# A nanobody against 5-carboxymethyl-2-hydroxymuconate isomerase

The target is 5-carboxymethyl-2-hydroxymuconate isomerase from *Endozoicomonas montiporae*.

Target sequence: MPHLIIDYSSNLEPHADFNELFESVQGYIEQSSLFPLTGLRCRAFASDHHHITSGDSQYAYVHVNFRIGAGRTVEQLKQSGEAINRLLLDWLEPVNTRGQIICALSFEITQIDSGLSWKHNPVRAHMARH

Starting nanobody, numbered sequentially along the chain: QVQLQESGGGLVQAGGSLRLSCAASGSGATGLETGWYRQAPGKEREFVAAILLVGTTNYADSVKGRFTISRDNAKNTVYLQMNSLKPEDTAVYYCAVSRRPRGDKQYWGQGTQVTVSS

All structures and outcomes here come from computation, and none has been measured experimentally.

## CDR1 and CDR2 at the target's helices

When p.Gly28Val and p.Leu52Gln are introduced together, the predicted complex is tighter. In CDR1, binder residue 28 only grazes target Asp90, before and after. In CDR2, Gln52 rests against target Gln31 as the leucine did, now offering a polar amide to a polar partner. Elsewhere, binder Gly31 gains a backbone hydrogen bond to Asp90 and binder Leu32 reaches target Ser24, while binder Ser27, Thr30 and Arg99 each lose a contact. Neither edit can be credited alone, and both enter the working design.

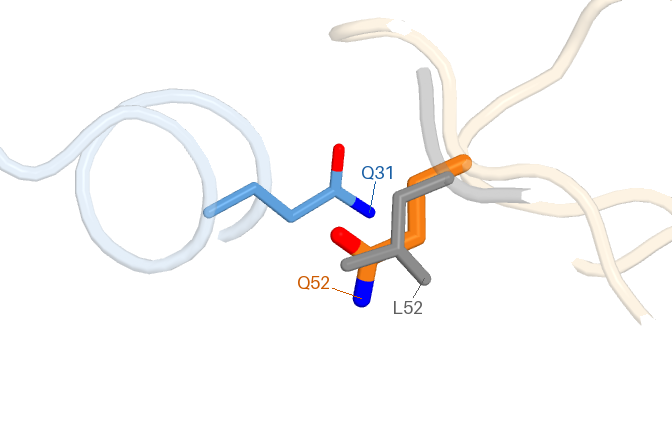
The p.Leu52Gln edit beside target Gln31, with the old side chain gray, the new one orange and target residues blue. Dashes in these pictures mark polar contacts in a single prediction; the text follows the consensus of the predictions, so the two can differ.

The edit p.Leu32Phe greatly weakens predicted binding. Binder Leu32, in CDR1, lies against Ser24, Gly27 and Tyr28 of a target helix, and its backbone hydrogen-bonds to target Gln31. With phenylalanine, the nanobody has no reliable placement on the target. A glycine in a helix leaves a shallow hollow, and this one probably suits leucine better than a broad, rigid ring.

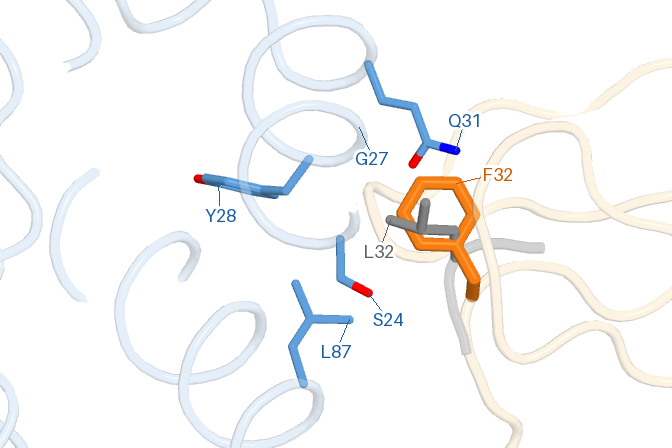
The p.Leu32Phe edit with target Ser24, Gly27, Tyr28, Gln31 and Leu87.

The mutant combining p.Gly31Val and p.Leu32Tyr shows a steep fall in predicted affinity. It too yields no dependable binding arrangement. Tyrosine brings another ring to the leucine's site, and valine restricts the backbone through which binder Gly31 bonds to target Asp90. The phenylalanine result suggests that the ring could be enough, so the cost of valine remains unknown.

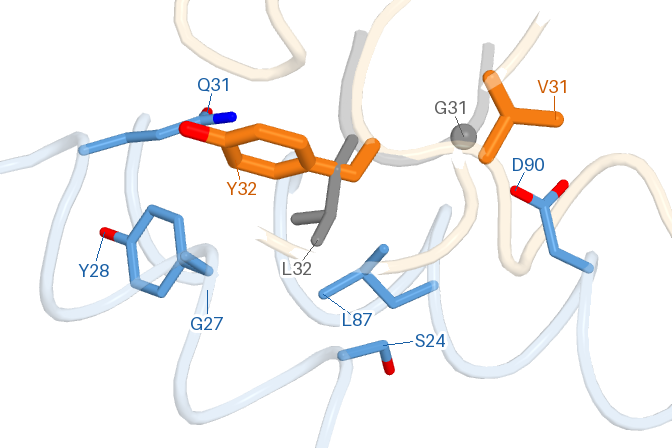
The p.Gly31Val and p.Leu32Tyr edits laid onto the earlier pose, with target Ser24, Gly27, Tyr28, Gln31, Leu87 and Asp90.

For the mutant carrying p.Gln52Leu and p.Val54Pro, predicted binding is far weaker than that of the working design. Binder Gln52 touches target Gln31, and binder Val54 nestles against target Tyr28, Gln31 and Ser32; after the edits, the model cannot settle on a complex. Leucine at 52 was compatible with the starting interface, making proline the likelier cause. Its ring constrains the backbone and removes the amide hydrogen, which could distort CDR2.

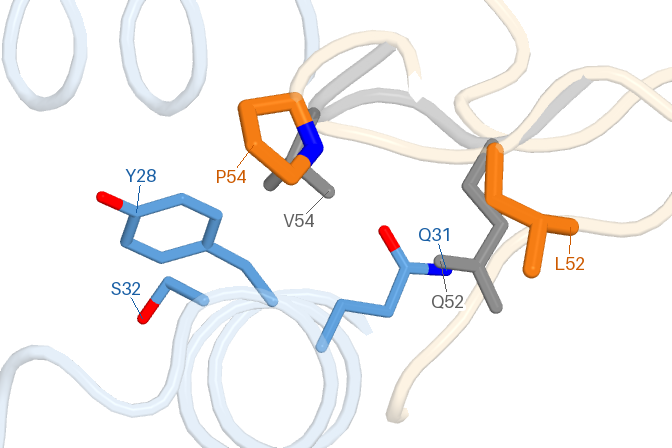
The p.Gln52Leu and p.Val54Pro edits laid onto the earlier pose, with target Tyr28, Gln31 and Ser32.

If p.Ser27Gln and p.Gly31Arg are tested together, the mutant should come out far behind the working design. Both replace small CDR1 residues that hydrogen-bond to target Asp90, Ser27 reaching its side chain and backbone alike. Arginine might seem a natural partner for aspartate, yet no trustworthy complex emerges. The loop may lie too close to the helix for longer side chains, although the two effects cannot be separated.

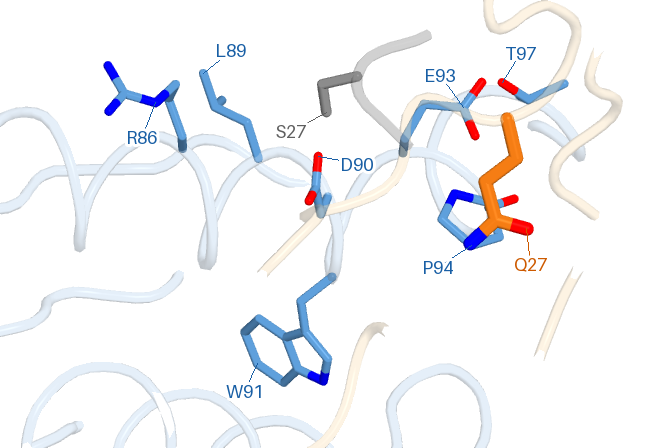
The p.Ser27Gln edit laid onto the earlier pose, with target residues including Arg86, Asp90, Glu93 and Pro94.

## Charged surfaces facing CDR1 and CDR3

When p.Thr30Arg and p.Arg100Tyr are introduced, the modelled complex is weaker. In CDR1, Thr30 leans on target Arg86 and hydrogen-bonds to Asp90, whereas the arginine puts a positive charge close to that of Arg86. Binder Gly31 also loses its bond to Asp90. In CDR3, Tyr100 trades salt bridges with target Glu20 and Glu23 for packing against both and a hydrogen bond to Glu20. Repulsion near Arg86 is a plausible cause, but either edit may contribute.

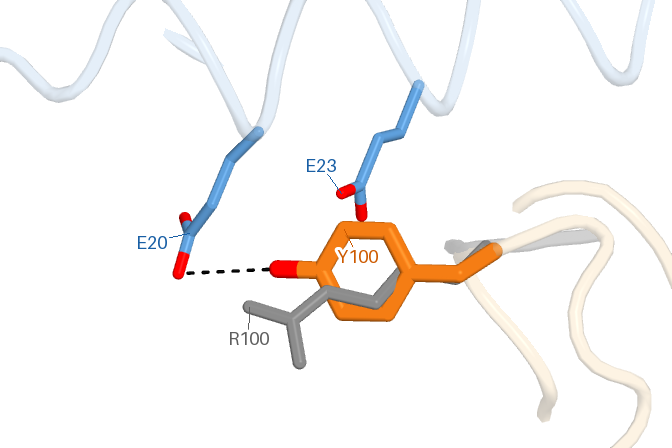
The p.Arg100Tyr edit with target Glu20 and Glu23.

The pair p.Arg99Lys and p.Arg100Thr improves predicted binding. Binder Arg99 only skims target Ser24 and Asp90, but Lys99 forms a salt bridge with Glu20. Thr100 gives up both of the arginine's salt bridges and just brushes Glu23. In CDR1, Ser27 regains its packing on target Pro94, and Thr30 its backbone bond to Asp90. Arginine at 100 is thus dispensable in this combination, perhaps because lysine takes over at Glu20 and lets the nanobody sit better. Both edits are kept.

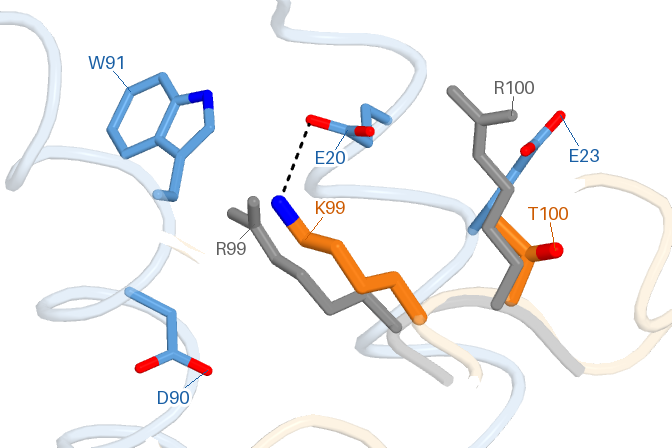
The p.Arg99Lys and p.Arg100Thr edits with target Glu20, Glu23, Asp90 and Trp91.

The mutant with p.Ser27Thr and p.Thr30Trp registers a drop in predicted affinity. Binder Thr27 no longer rests on target Pro94 and hardly reaches Glu93. Trp30, despite its size, makes only glancing contact with target Arg86 and lacks the threonine's backbone bond to Asp90. Binder Gly31 loses its bond there too. Lys99 picks up packing and a salt bridge with Asp90, but this apparently does not compensate for loosening CDR1.

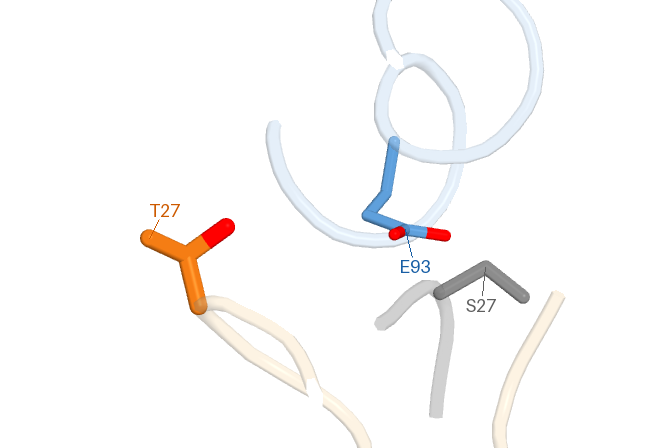
The p.Ser27Thr edit near target Glu93, with the old binder laid onto the new pose.

For the p.Arg102Tyr mutant, computed binding is weaker than that of the working design. Arg102, in CDR3, forms a salt bridge with target Glu23. Tyrosine lies against that glutamate and hydrogen-bonds to target Gln26, while binder Ser27 slips off Pro94. Since this edit is made alone, it suggests that a positive charge serves this acidic helix better than a neutral ring does.

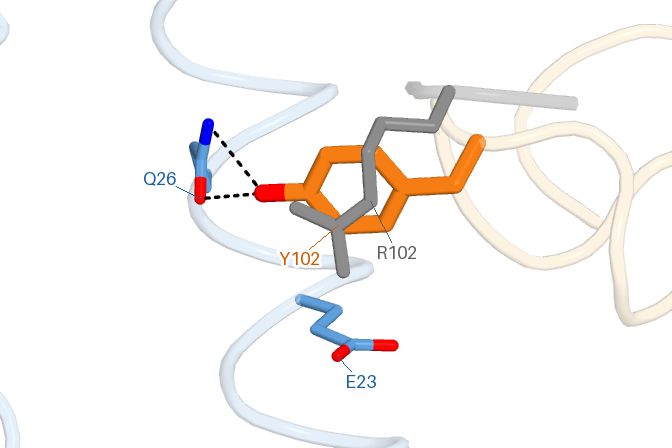
The p.Arg102Tyr edit with target Glu23 and Gln26.

## The surface around target Tyr28

If p.Ala29Ser and p.Leu53Val are tested together, the mutant is expected to trail the working design. In CDR1, residue 29 goes from a marginal contact with target Asp90 to no consistent contact. In CDR2, Leu53 spans target Tyr28, Ala83 and Leu87, a hydrophobic patch shared between helices. The shorter valine keeps the backbone bond to target Gln31 but misses Tyr28.

Binder Leu32 shifts from target Ser24 toward Gln31, framework Asn73 gains a hydrogen bond to Arg86, and binder Thr30 loses its backbone bond to Asp90. Poorer filling of the patch is a reasonable explanation, though the serine may share responsibility.

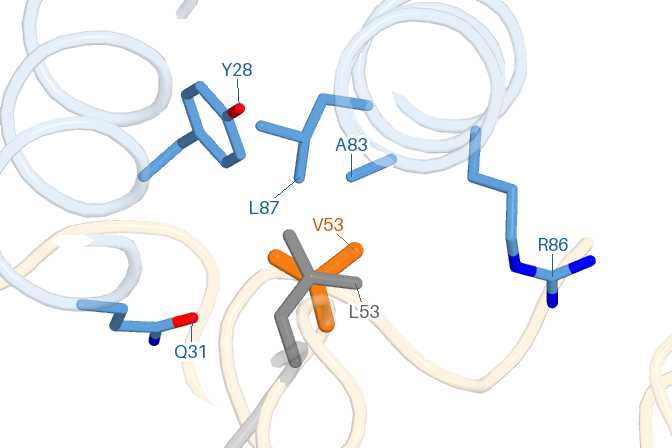
The p.Leu53Val edit with target Tyr28, Gln31, Ala83, Arg86 and Leu87.

When p.Leu32Val and p.Lys99Gly are introduced, the predicted complex is much weaker. Binder Leu32 contacts target Ser24, Gly27, Tyr28 and Leu87, and Lys99 pairs with Glu20. Valine shortens the hydrophobic anchor, glycine removes the charge, and no convincing pose remains. Either loss could be responsible, but the result is consistent with position 32 needing leucine's particular reach and shape.

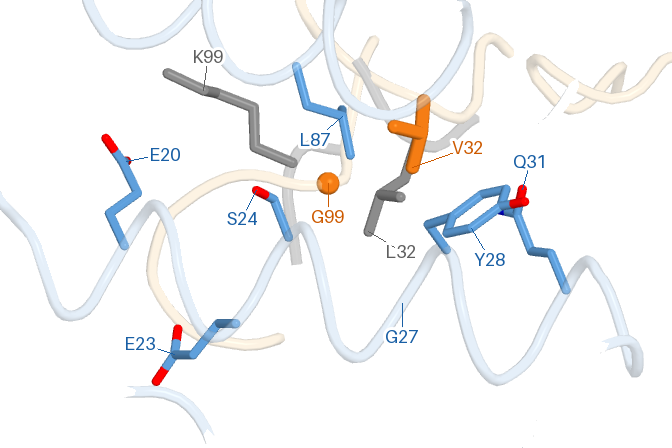
The p.Leu32Val and p.Lys99Gly edits laid onto the earlier pose, with target residues including Glu20, Gly27, Tyr28 and Leu87.

Together, p.Val54His and p.Pro101Asn sharply weaken predicted binding. Binder His54 hydrogen-bonds to target Tyr28 and Gln79 and extends to Leu34, but abandons the valine's packing and backbone bond at Gln31. In CDR3, Asn101 stays against target Gly27 and bonds to Glu30, while losing the proline's contact with Glu23. New polar contacts do not guarantee a better fit. Leaving Gln31 and relaxing a proline-stiffened loop may both be costly.

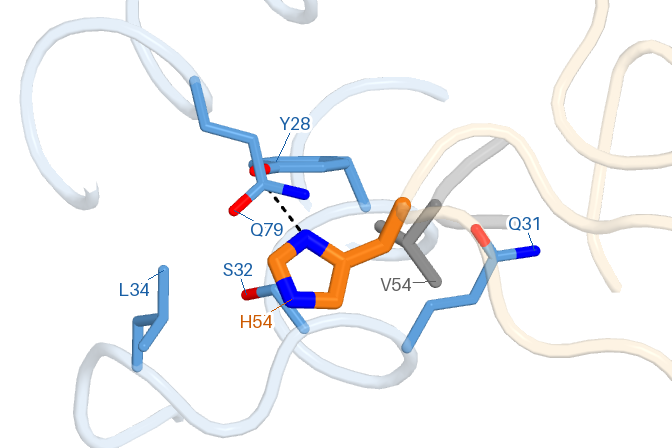
The p.Val54His edit with target Tyr28, Gln31, Ser32, Leu34 and Gln79.

## The CDR1 and CDR3 loops and their flanks

The p.Thr34Lys mutant shows a rise in predicted affinity. Neither threonine nor lysine at this CDR1 position makes a lasting contact with the target, so the contacts do not explain the gain. An effect on loop shape or overall charge is conceivable. Lys34 joins the working design.

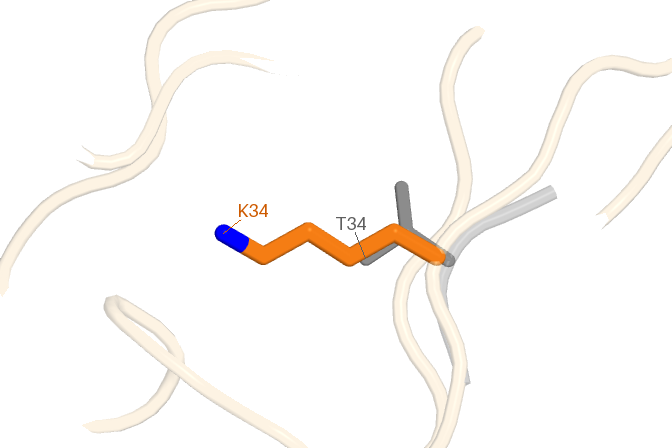
The p.Thr34Lys edit, with no target residue near enough to draw.

For the p.Asp104Gly mutant, modelled binding is stronger than that of the working design. This CDR3 position has no stable target contact in either form, but its neighbors respond: binder Arg102 gains a salt bridge with target Glu30, and Lys105 settles against Glu20. Binder Leu32 also exchanges contact with target Ser24 for packing on Gln31. Removing a negative charge near an acidic surface, or adding flexibility, may help the basic side chains find partners. The edit is carried forward.

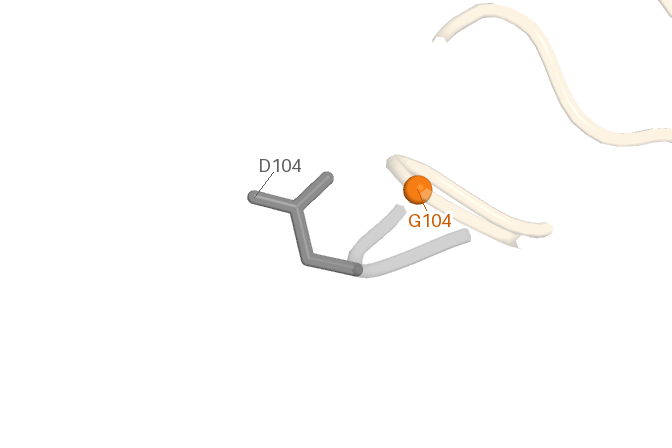
The p.Asp104Gly edit, with no target residue close enough to show.

If p.Thr100Val is tested, it should come out about level with the working design. The two side chains have nearly the same shape, and both rest on target Glu23. The hydroxyl therefore seems to add little, and the working design retains threonine.

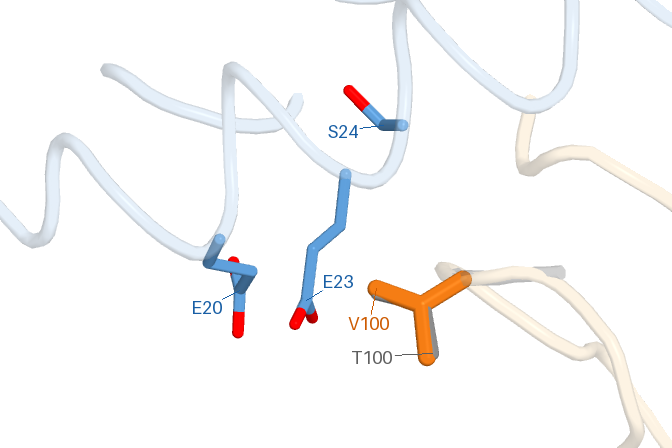
The p.Thr100Val edit with target Glu20, Glu23 and Ser24.

When p.Gly31Ala is introduced along with p.Thr100Val, the predicted complex is far weaker. Binder Ala31 keeps the backbone bond to target Asp90, Val100 still touches Glu23, and binder Thr30 even adds a hydrogen bond to Asp90. However, Val54 loses its backbone bond to target Gln31, and Lys105 loses its salt bridge with Asp17 and its packing on Glu20. Because valine alone is neutral, alanine is the probable cause. One added methyl group may alter CDR1 enough to disturb distant contacts.

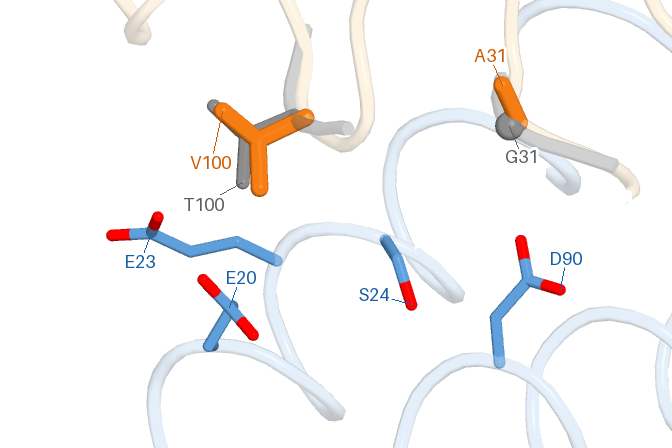
The p.Gly31Ala and p.Thr100Val edits with target Glu20, Glu23, Ser24 and Asp90.

## What the target asks of a binder

The best design overall carries p.Gly28Val, p.Thr34Lys, p.Leu52Gln, p.Arg99Lys, p.Arg100Thr and p.Asp104Gly. Its interface is modelled with confidence, and its predicted binding is far better than that of the starting nanobody.

Final sequence: QVQLQESGGGLVQAGGSLRLSCAASGSVATGLEKGWYRQAPGKEREFVAAIQLVGTTNYADSVKGRFTISRDNAKNTVYLQMNSLKPEDTAVYYCAVSKTPRGGKQYWGQGTQVTVSS

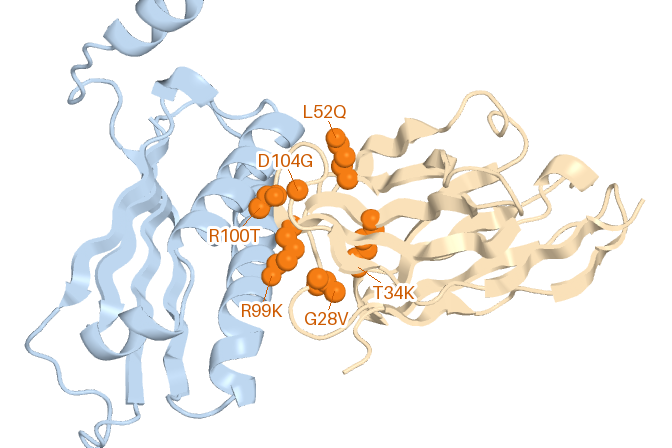
The whole final complex, with the target pale blue, the binder pale orange and side chains that differ from the start as orange spheres.

At the center, the predictions favor aliphatic side chains of closely matched size: binder Leu32 over target Gly27 and Tyr28, Leu53 on Ala83 and Leu87, and Val54 against Tyr28, Gln31 and Ser32. All three also use their backbones to hydrogen-bond to target Gln31, against which binder Gln52 rests.

Along the helix bearing target Arg86, Asp90, Glu93 and Pro94, they favor small CDR1 residues that let the backbone make the hydrogen bonds: Ser27, Thr30 and especially Gly31. Facing the target's acidic Asp17, Glu20, Glu23 and Glu30, they favor positive charges at binder positions 99, 102 and 105, a compact threonine or valine at 100, and retention of Pro101. Away from direct contact, lysine at 34 and glycine at 104 are preferred.

The clearest things to avoid, according to these predictions, are an aromatic ring at binder position 32, a side chain at 31 and loss of the charge at 102. Bulk at 27 or 30, positive charge beside target Arg86, shortening Leu32 or Leu53, and proline or histidine at 54 also look unfavorable, although each appears only alongside another edit.